The target is the ferredoxin subunit of phenylpropionate dioxygenase from Pseudonocardia: MSDQDDERWTTAGRVGDLAEGEAVLVTSPGCPARALFLAGGDYFALDDVCSHGKSSLSEGFVEGTAVECVLHGALFDLRTGKALTMPATVPMTTYPVRVSDGEILVRDRPHEN

The starting design is a 91-residue minibinder: PRRRHFTREERGLMRLAYMLDEQIEEGGKPDYDEIALTALSYAPDLRGEEIEALRNADALRELAEELRRKLRELRRRYPEEVERVIRRLRQ

Structure prediction before any mutation:
């Protein structure tokens, strides 16, 4: 992926399929599993596996624009991926999201934190 | 049916109750570090000596009984929702 036309984007579904505070798992060959969230009226995409272990963030509980991991209740900021609870945890990788013709698209190449 | 959303405190209750039941029911040595992490995410003000006080098997049993009582009431009011949360808590 060298420029925007060659960037790989994976569908996460269509606008309207997800309610506020819901998430969906996004899978694509060659990419880690990712979670797409609707929170605060906006879409956010993070790696699905919580930094503490094999817990799935798409199964977590959305709190405002943060998600609570099921394993220990750690909160991660959906916008930045930062861990919000103490003790400090490794931030989650985040991914650009765009909506095109009613389709929600997650870029396979992550943001650079 | 109208209220499907639990508070962070209610989820923390369920998480800690589930963890304590598993660890105490198995009869093994509790993983106090895991319990401390879970308690801190539920009640971040519980630091230092309060967390250290939970490194006691009798204290954990007493806490587990208290949480079990509260969970039983919550499950009576919202049985399907509690089950959904409990199912998510298992890895």
């Amino acid at each position: 992926m060298s420029d925007q036309d060659d960037e790989r984007w994976t569908t996460a579904g269509r606008v309207g399929d997800l309610a506020e505070g819901e998430a969906v798992l996004v899978t694509s060959p060659g990419c880690p599993a990712r979670a797409l969230f609707l929170a605060g009226g906006d879409y956010f995409a993070l790696d699905d596996v919580c930094s503490h272990g094999k817990s799935s963030l798409s199964e977590g509980f959305v709190e405002g624009t943060a998600v609570e991991c099921v394993l220990h209740g750690a909160l991660f900021d959906l916008r930045t991926g930062k861990a919000l609870t103490m003790p400090a945890t490794v931030p989650m990788t985040t991914y650009p999201v765009r909506v095109s013709d009613g389709e929600i698209l997650v870029r396979d190449r992550p943001h650079e934190n | 049916p109208r209220r499907r959303h639990f508070t962070r405190e209610e989820r923390g209750l369920m998480r800690l109750a589930y963890m304590l039941d598993e660890q105490i029911e198995e009869g093994g040595k509790p993983d106090y570090d895991e319990i401390a992490l879970t308690a801190l995410s539920y009640a971040p003000d519980l630091r230092g000596e309060e967390i250290e006080a939970l490194r006691n098997a009798d204290a954990l049993r007493e806490l587990a009984e208290e949480l079990r009582r509260k969970l039983r009431e919550l499950r009576r009011r919202y049985p399907e929702e509690v089950e959904r949360v409990i199912r998510r808590l298992r890895q």

The site on the target combines acidic residues (Glu59, Glu63, Glu68), hydrophobic strand residues (Phe61, Leu75), and loops bearing Val70, Leu71, His72, Met86 and Pro87. The binder meets it with helices 1, 2 and 5. All complexes here are computed models, and the binding outcomes are predicted from them, not measured. Each round makes substitutions in the current lead, initially the starting design, and is judged against it.

What happens in round 1, with M19F in helix 1 and R47S in a loop?

Prediction: The pair is expected to reduce affinity. Binder Met19 grazes target His72, whereas Phe19 finds no lasting contact. Position 47 has none before or after, so the contacts explain little of the decline.

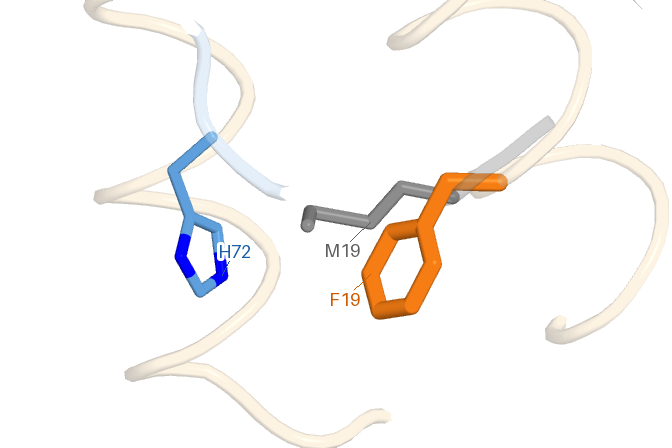
M19F is shown with target His72, with the old side chain gray, the new one orange and the target blue. Each close-up shows one of several predicted models, with close polar atoms joined by dashes; the discussion ignores those that don't recur across predictions.

How does round 2 fare when R8W, R47W and R88F turn three arginines aromatic?

Prediction: This is a far poorer predicted binder. In helix 1, binder Arg8 forms a salt bridge with target Glu68, hydrogen-bonds to the Gly73 backbone and rests against Leu75. In helix 5, Arg88 bonds to the backbone of target Glu59 and Gly60 and leans on Phe61. The variant cannot be placed reliably, but aromatic rings probably cannot replace those polar interactions.

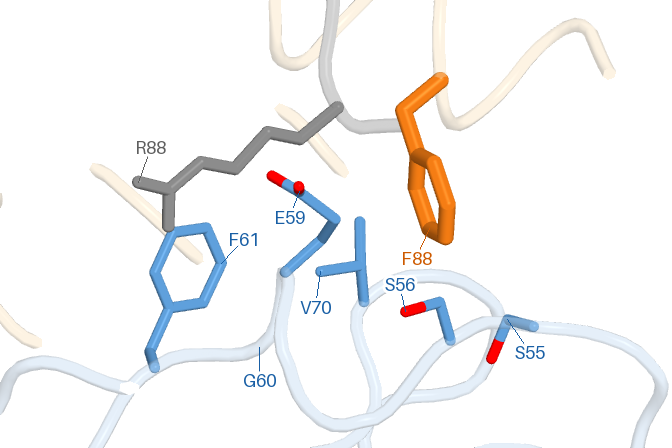
R88F is shown with target Glu59, Gly60 and Phe61.

What follows from M19Y, L37T and R47F in round 3?

Prediction: Affinity is expected to fall. Binder Leu37, in helix 2, lies against the rings of target His72 and Pro87. Threonine is shorter and more polar and may cover them less well, though the new pose is uncertain and the other substitutions could contribute.

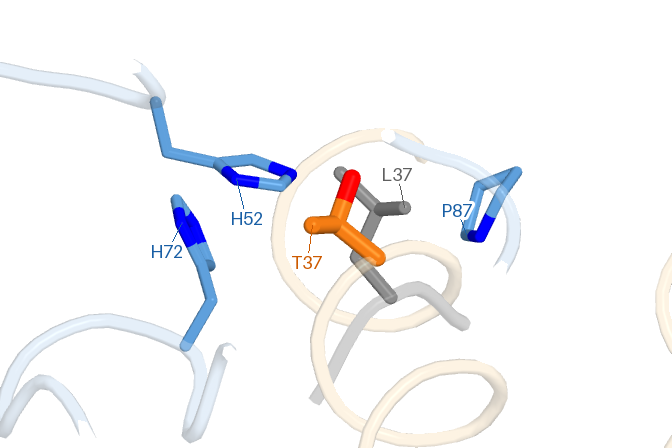
L37T appears with target His52, His72 and Pro87.

Where does round 4, with E34N and R47Y, leave the design?

Prediction: Expected affinity is essentially unchanged, and the current lead stays. In helix 2, binder Asn34 hydrogen-bonds to and touches target His72 just as Glu34 does, suggesting that this contact needs no negative charge. Position 47 again has no stable partner.

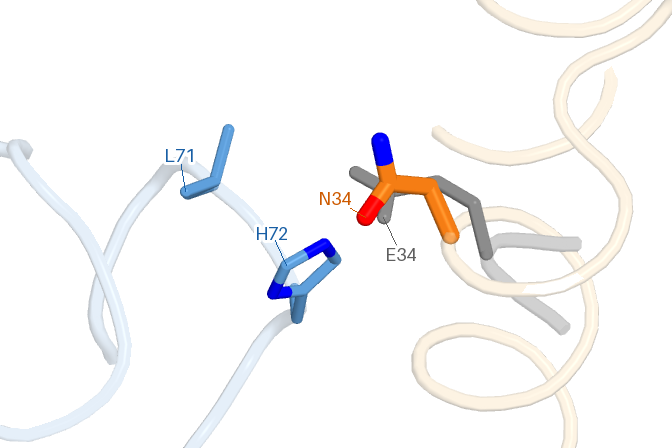
E34N is drawn with target Leu71 and His72.

Round 5 makes three conservative substitutions, R8K, T38S and E80D, with what result?

Prediction: The variant is a poorer predicted binder, with no dependable pose. Lysine keeps the charge of binder Arg8 but lacks its branched guanidinium group, which may be needed to reach target Glu68 and Gly73 together. Binder Thr38 only brushes target His72, and binder Glu80 makes no regular contact.

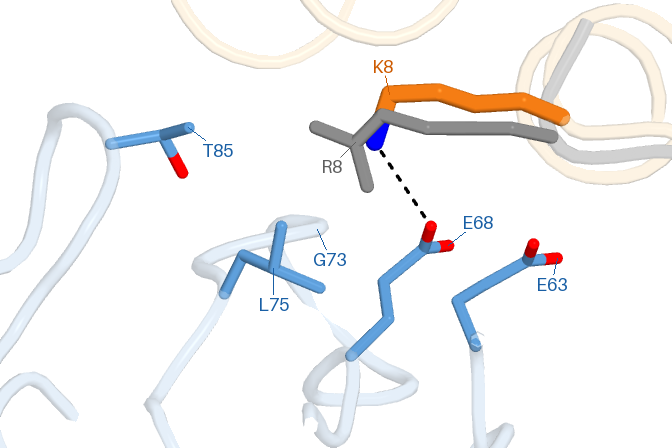
R8K is shown with target Glu68, Gly73 and Leu75.

What do R15K and M19K do to helix 1's side of the interface in round 6?

Prediction: They are expected to reduce affinity. Binder Arg15 hydrogen-bonds to the backbone of target Val70 and lies along Val70, Leu71 and His72, while binder Met19 is marginal. The lysines' placement is unresolved, but arginine's flat, hydrogen-bonding tip plausibly suits this loop better.

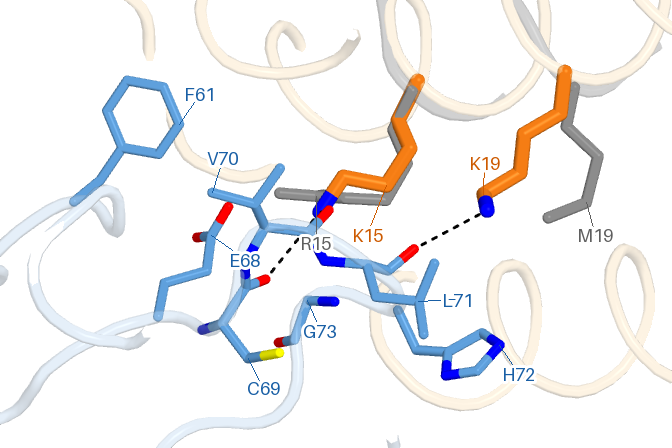
R15K and M19K appear with target Val70, Leu71 and His72.

And if round 7 pairs R8K with S41T?

Prediction: Expected affinity drops, and the model settles on no clear pose. Binder Ser41, in helix 2, hydrogen-bonds to the backbone of target His72, where threonine's extra methyl might crowd it. Replacing binder Arg8 could equally account for the result.

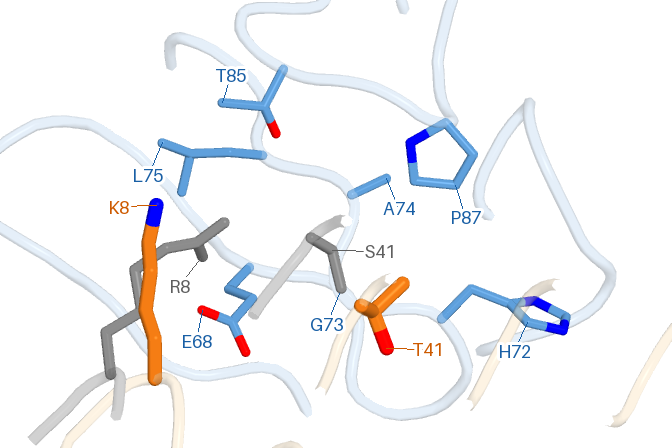
R8K and S41T are drawn with target Glu68, His72 and Gly73.

What comes of R11L, R47Y and L89K in round 8?

Prediction: They are expected to reduce affinity greatly. Binder Arg11, in helix 1, rests on target Phe61 and forms salt bridges with Glu63 and Glu68. Leucine cannot pair with either acid, a likely cost, although no trustworthy pose emerges. L89K also puts a charge where the binder skims hydrophobic target Val70.

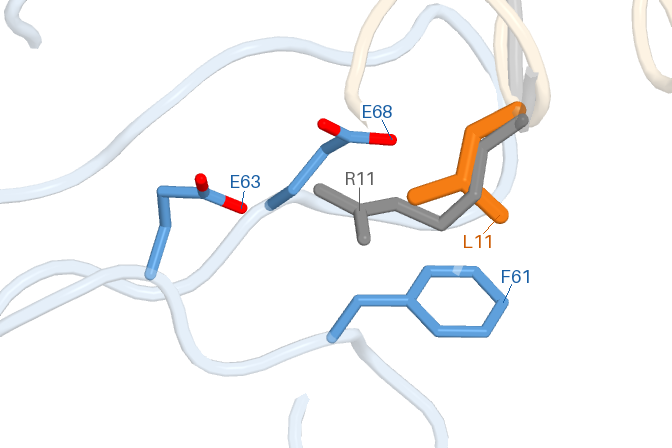
R11L, laid onto the earlier design's pose, is shown with target Phe61, Glu63 and Glu68.

How about R11A with E34Q in round 9?

Prediction: This is a much poorer predicted binder, and its placement is uncertain. Alanine has neither the reach nor the charge that binder Arg11 offers target Glu63 and Glu68. Since binder position 34 accepts an amide in round 4, R11A is the likelier cause, though glutamine is longer than asparagine.

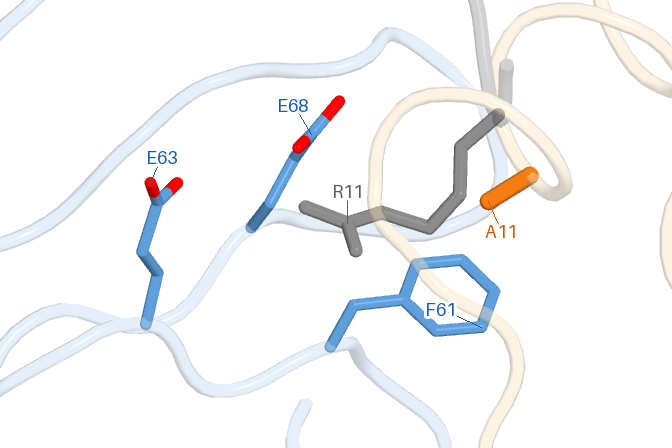
R11A appears with target Phe61, Glu63 and Glu68.

What does round 10 yield with R11Y and R15L?

Prediction: A large reduction in affinity is expected. Tyrosine could in principle meet target Phe61, but neither new side chain can reproduce binder Arg11's salt bridges or Arg15's hydrogen bond to target Val70. Without a reliable pose, this explanation remains an inference.

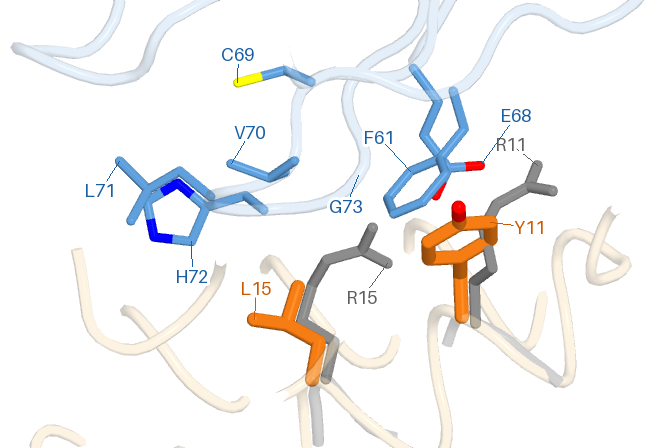
R11Y and R15L, overlaid on the earlier design's pose, are drawn with target Phe61, Glu68 and Val70.

Round 11 brings in R8Y, R11H and R47F, so how does it compare?

Prediction: It is a far poorer predicted binder, with no well-defined complex. Binder Arg8 and Arg11 both pair with target Glu68. Tyrosine is neutral and histidine mostly so, which probably leaves that acid short of partners.

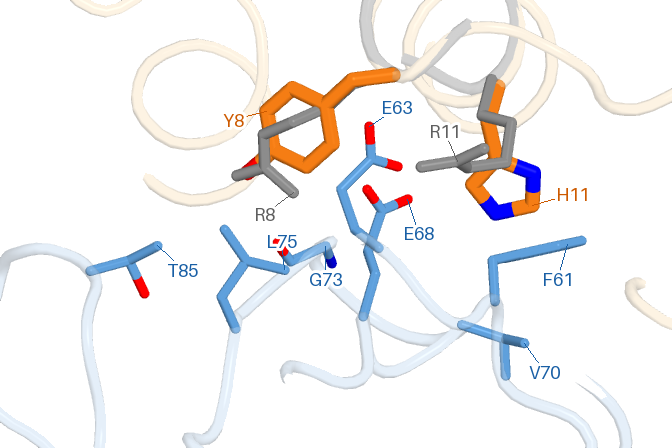
R8Y and R11H, placed on the earlier design's pose, appear with target Phe61, Glu63, Glu68 and Leu75.

What is the effect of R15G, L40Q and R88I in round 12?

Prediction: Together they are expected to reduce affinity. Glycine removes the side chain that binder Arg15 lays along target Val70 to His72, and may loosen helix 1. Isoleucine cannot donate binder Arg88's hydrogen bonds, while Leu40 only grazes target Met86. The new contacts are too uncertain to apportion the loss.

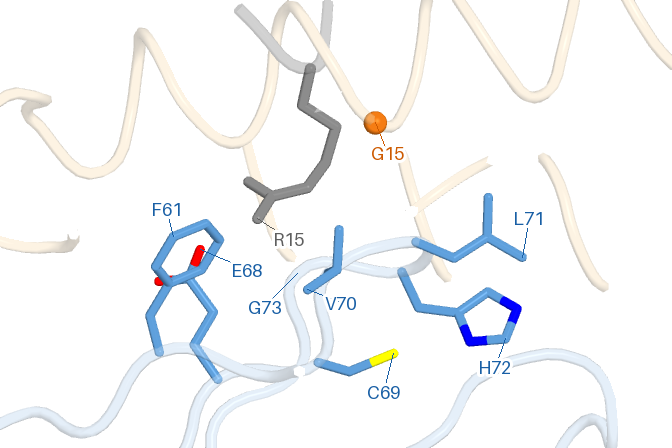
R15G is shown with target Val70, Leu71 and His72.

Suppose round 13 combines R8E and S41G: what then?

Prediction: Expected affinity falls steeply. Binder Glu8 would face target Glu68, probably turning attraction into repulsion, and glycine removes binder Ser41's hydroxyl from beside the target His72 backbone. No convincing pose is available to confirm either effect.

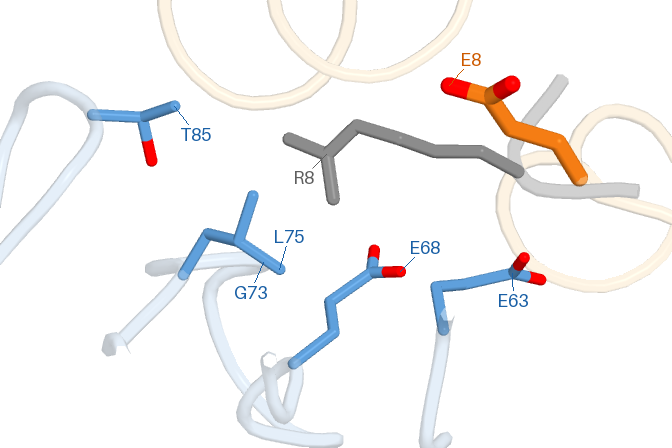
R8E is drawn with target Glu63, Glu68 and Gly73.

How do E34K, R47L and L89D play out in round 14?

Prediction: They make a much poorer predicted binder, whose position on the target is unclear. Lysine cannot accept a hydrogen bond from target His72, as binder Glu34 or Asn34 might. Aspartate at binder position 89 would bring a charge beside nonpolar target Val70. Either could be costly.

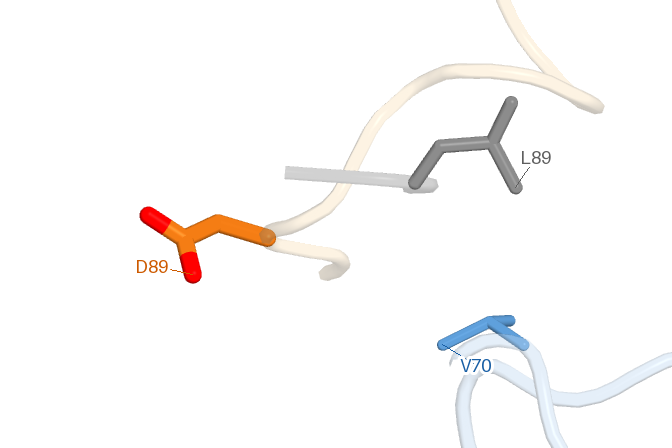
L89D, laid onto the earlier design's pose, appears with target Val70.

What happens when R8E joins R88W in round 15?

Prediction: The combination is expected to reduce affinity sharply, and the modeled arrangement is unreliable. The charge reversal again confronts target Glu68. Tryptophan might cover target Phe61, but is unlikely to match binder Arg88's bonds to the target backbone at Glu59 and Gly60.

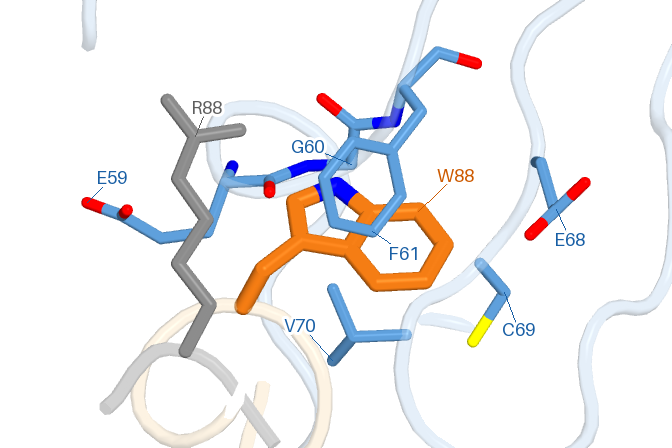
R88W, overlaid on the earlier design's pose, is shown with target Glu59, Gly60 and Phe61.

What follows from T38V, V85M and Q91R in round 16?

Prediction: These substitutions are expected to enhance affinity, and all three enter the current lead. In helix 2, binder Val38 sits against target His72, which Thr38 only brushes; exchanging a hydroxyl for a methyl may suit the ring better. In helix 5, the longer, flexible Met85 keeps Val85's contact with target Phe61. At the binder's end, Arg91 grazes target Glu59 where Gln91 grazes Leu71.

Elsewhere, binder Leu40 gains contact with target Pro87, and binder Arg88 loses its bond to target Gly60. Closer nonpolar packing is a plausible explanation, but no substitution can be credited alone.

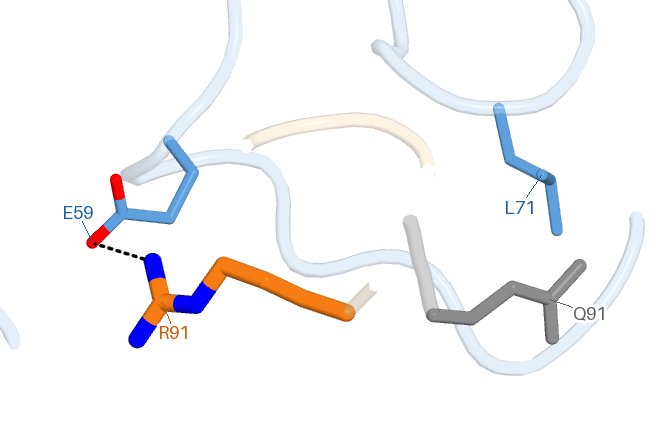
Q91R appears with target Glu59 and Leu71.

How does this current lead respond to R15K and M85K in round 17?

Prediction: The variant is a far poorer predicted binder. In the current lead, Arg15 forms a salt bridge with target Glu68, bonds to the Cys69 and Val70 backbone, and lies along Val70 through Gly73. Lys15 only touches target Leu71 and bonds to its backbone. Binder Lys85 still meets target Phe61, but brings a charge to it.

Binder Tyr42 picks up target Glu68 and Gly73, while binder Leu37 and Leu40 lose target His52 and Pro87, respectively. The shrunken network at position 15 suggests, as in round 6, that charge alone is insufficient.

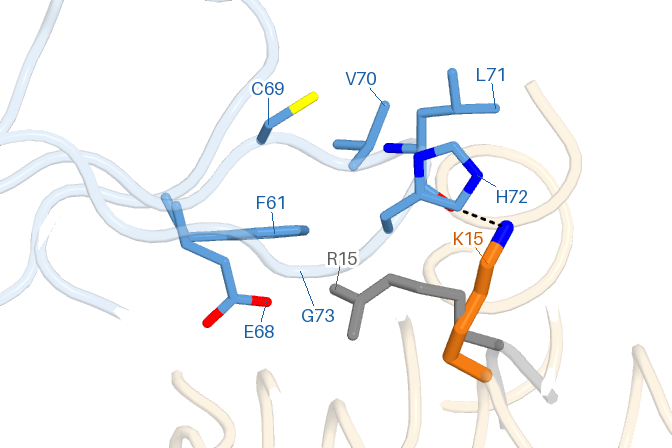
R15K is drawn with target Glu68, Cys69, Val70 and Leu71.

What do two asparagines, R11N and S41N, bring in round 18?

Prediction: They are expected to reduce affinity greatly. Asparagine is short and neutral, so it cannot supply binder Arg11's salt bridges to target Glu63 and Glu68. It is also bulkier than binder Ser41, which now nestles against target Gly73. Crowding is possible, though the pose is too doubtful to show it.

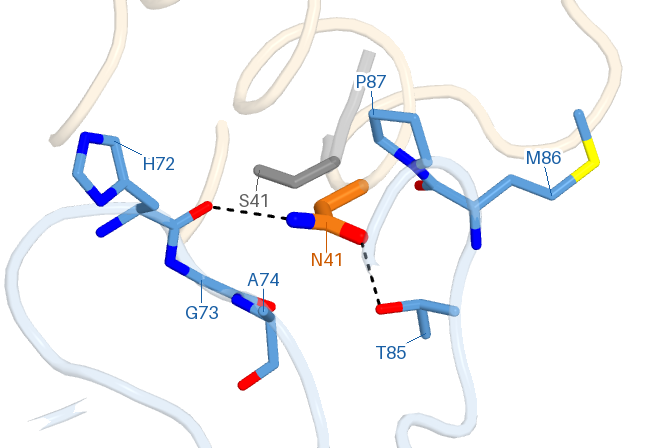
S41N is shown with target His72, Gly73 and Pro87.

And what if round 19 makes two leucines aromatic, with L40Y and L89F?

Prediction: This is a better predicted binder, and it becomes the current lead. In helix 2, binder Tyr40 spans target Met86 and Pro87, where Leu40 lies against Pro87 alone. In helix 5, Phe89 keeps Leu89's contact with target Val70. Binder Arg11 and Arg15 lose some packing against target Glu68 and Val70, respectively, but retain their polar bonds to them. The broader rings may cover these nonpolar patches more fully, though their contributions are not separated.

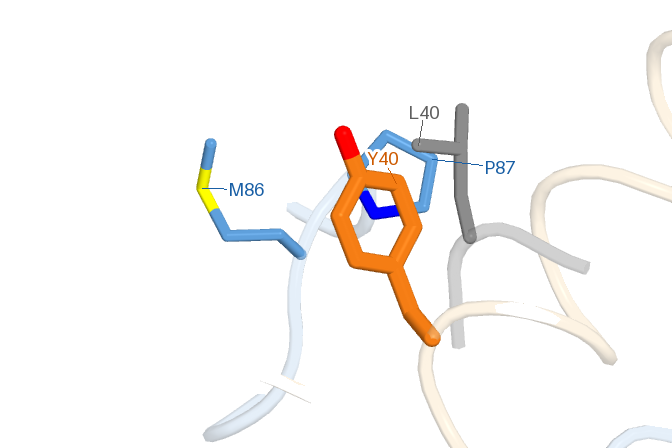
L40Y appears with target Met86 and Pro87.

The best design overall carries T38V, L40Y, V85M, L89F and Q91R. It is a far better predicted binder than the start, with a confidently modeled interface.

Its sequence is: PRRRHFTREERGLMRLAYMLDEQIEEGGKPDYDEIALVAYSYAPDLRGEEIEALRNADALRELAEELRRKLRELRRRYPEEVERMIRRFRR

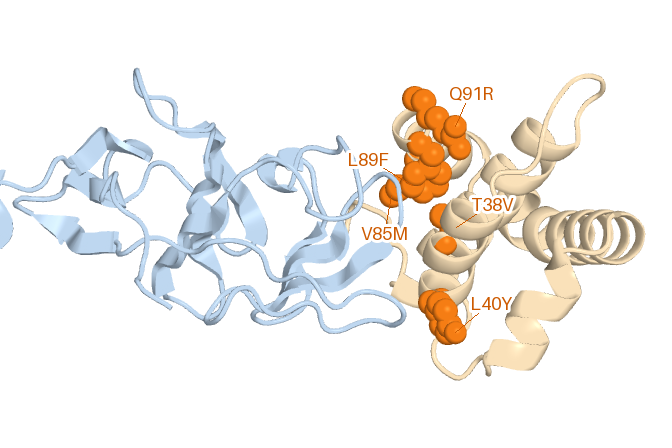
The final complex shows the target in pale blue, the binder in pale orange, and side chains that differ from the start as orange spheres.

What, then, does this target want from a binder? The predictions favor arginines at binder positions 8, 11 and 15. All three form salt bridges with target Glu68, Arg11 also reaches Glu63, and the other two bond to the target's backbone. They also favor keeping binder Arg88 beside target Glu59 and Phe61, a small serine at 41 beside target Gly73, and glutamate or asparagine at 34 to hydrogen-bond with target His72.

Around this polar center, the models favor nonpolar coverage: binder Leu37 and Val38 on target His72, binder Tyr40 across target Met86 and Pro87, binder Met85 on target Phe61, and binder Phe89 on target Val70. They disfavor replacing the helix 1 interface arginines, even with lysine, facing target Glu68 with an acid, or putting charges at binder positions 85 and 89. Because every round combines substitutions, each preference for a single position is an inference.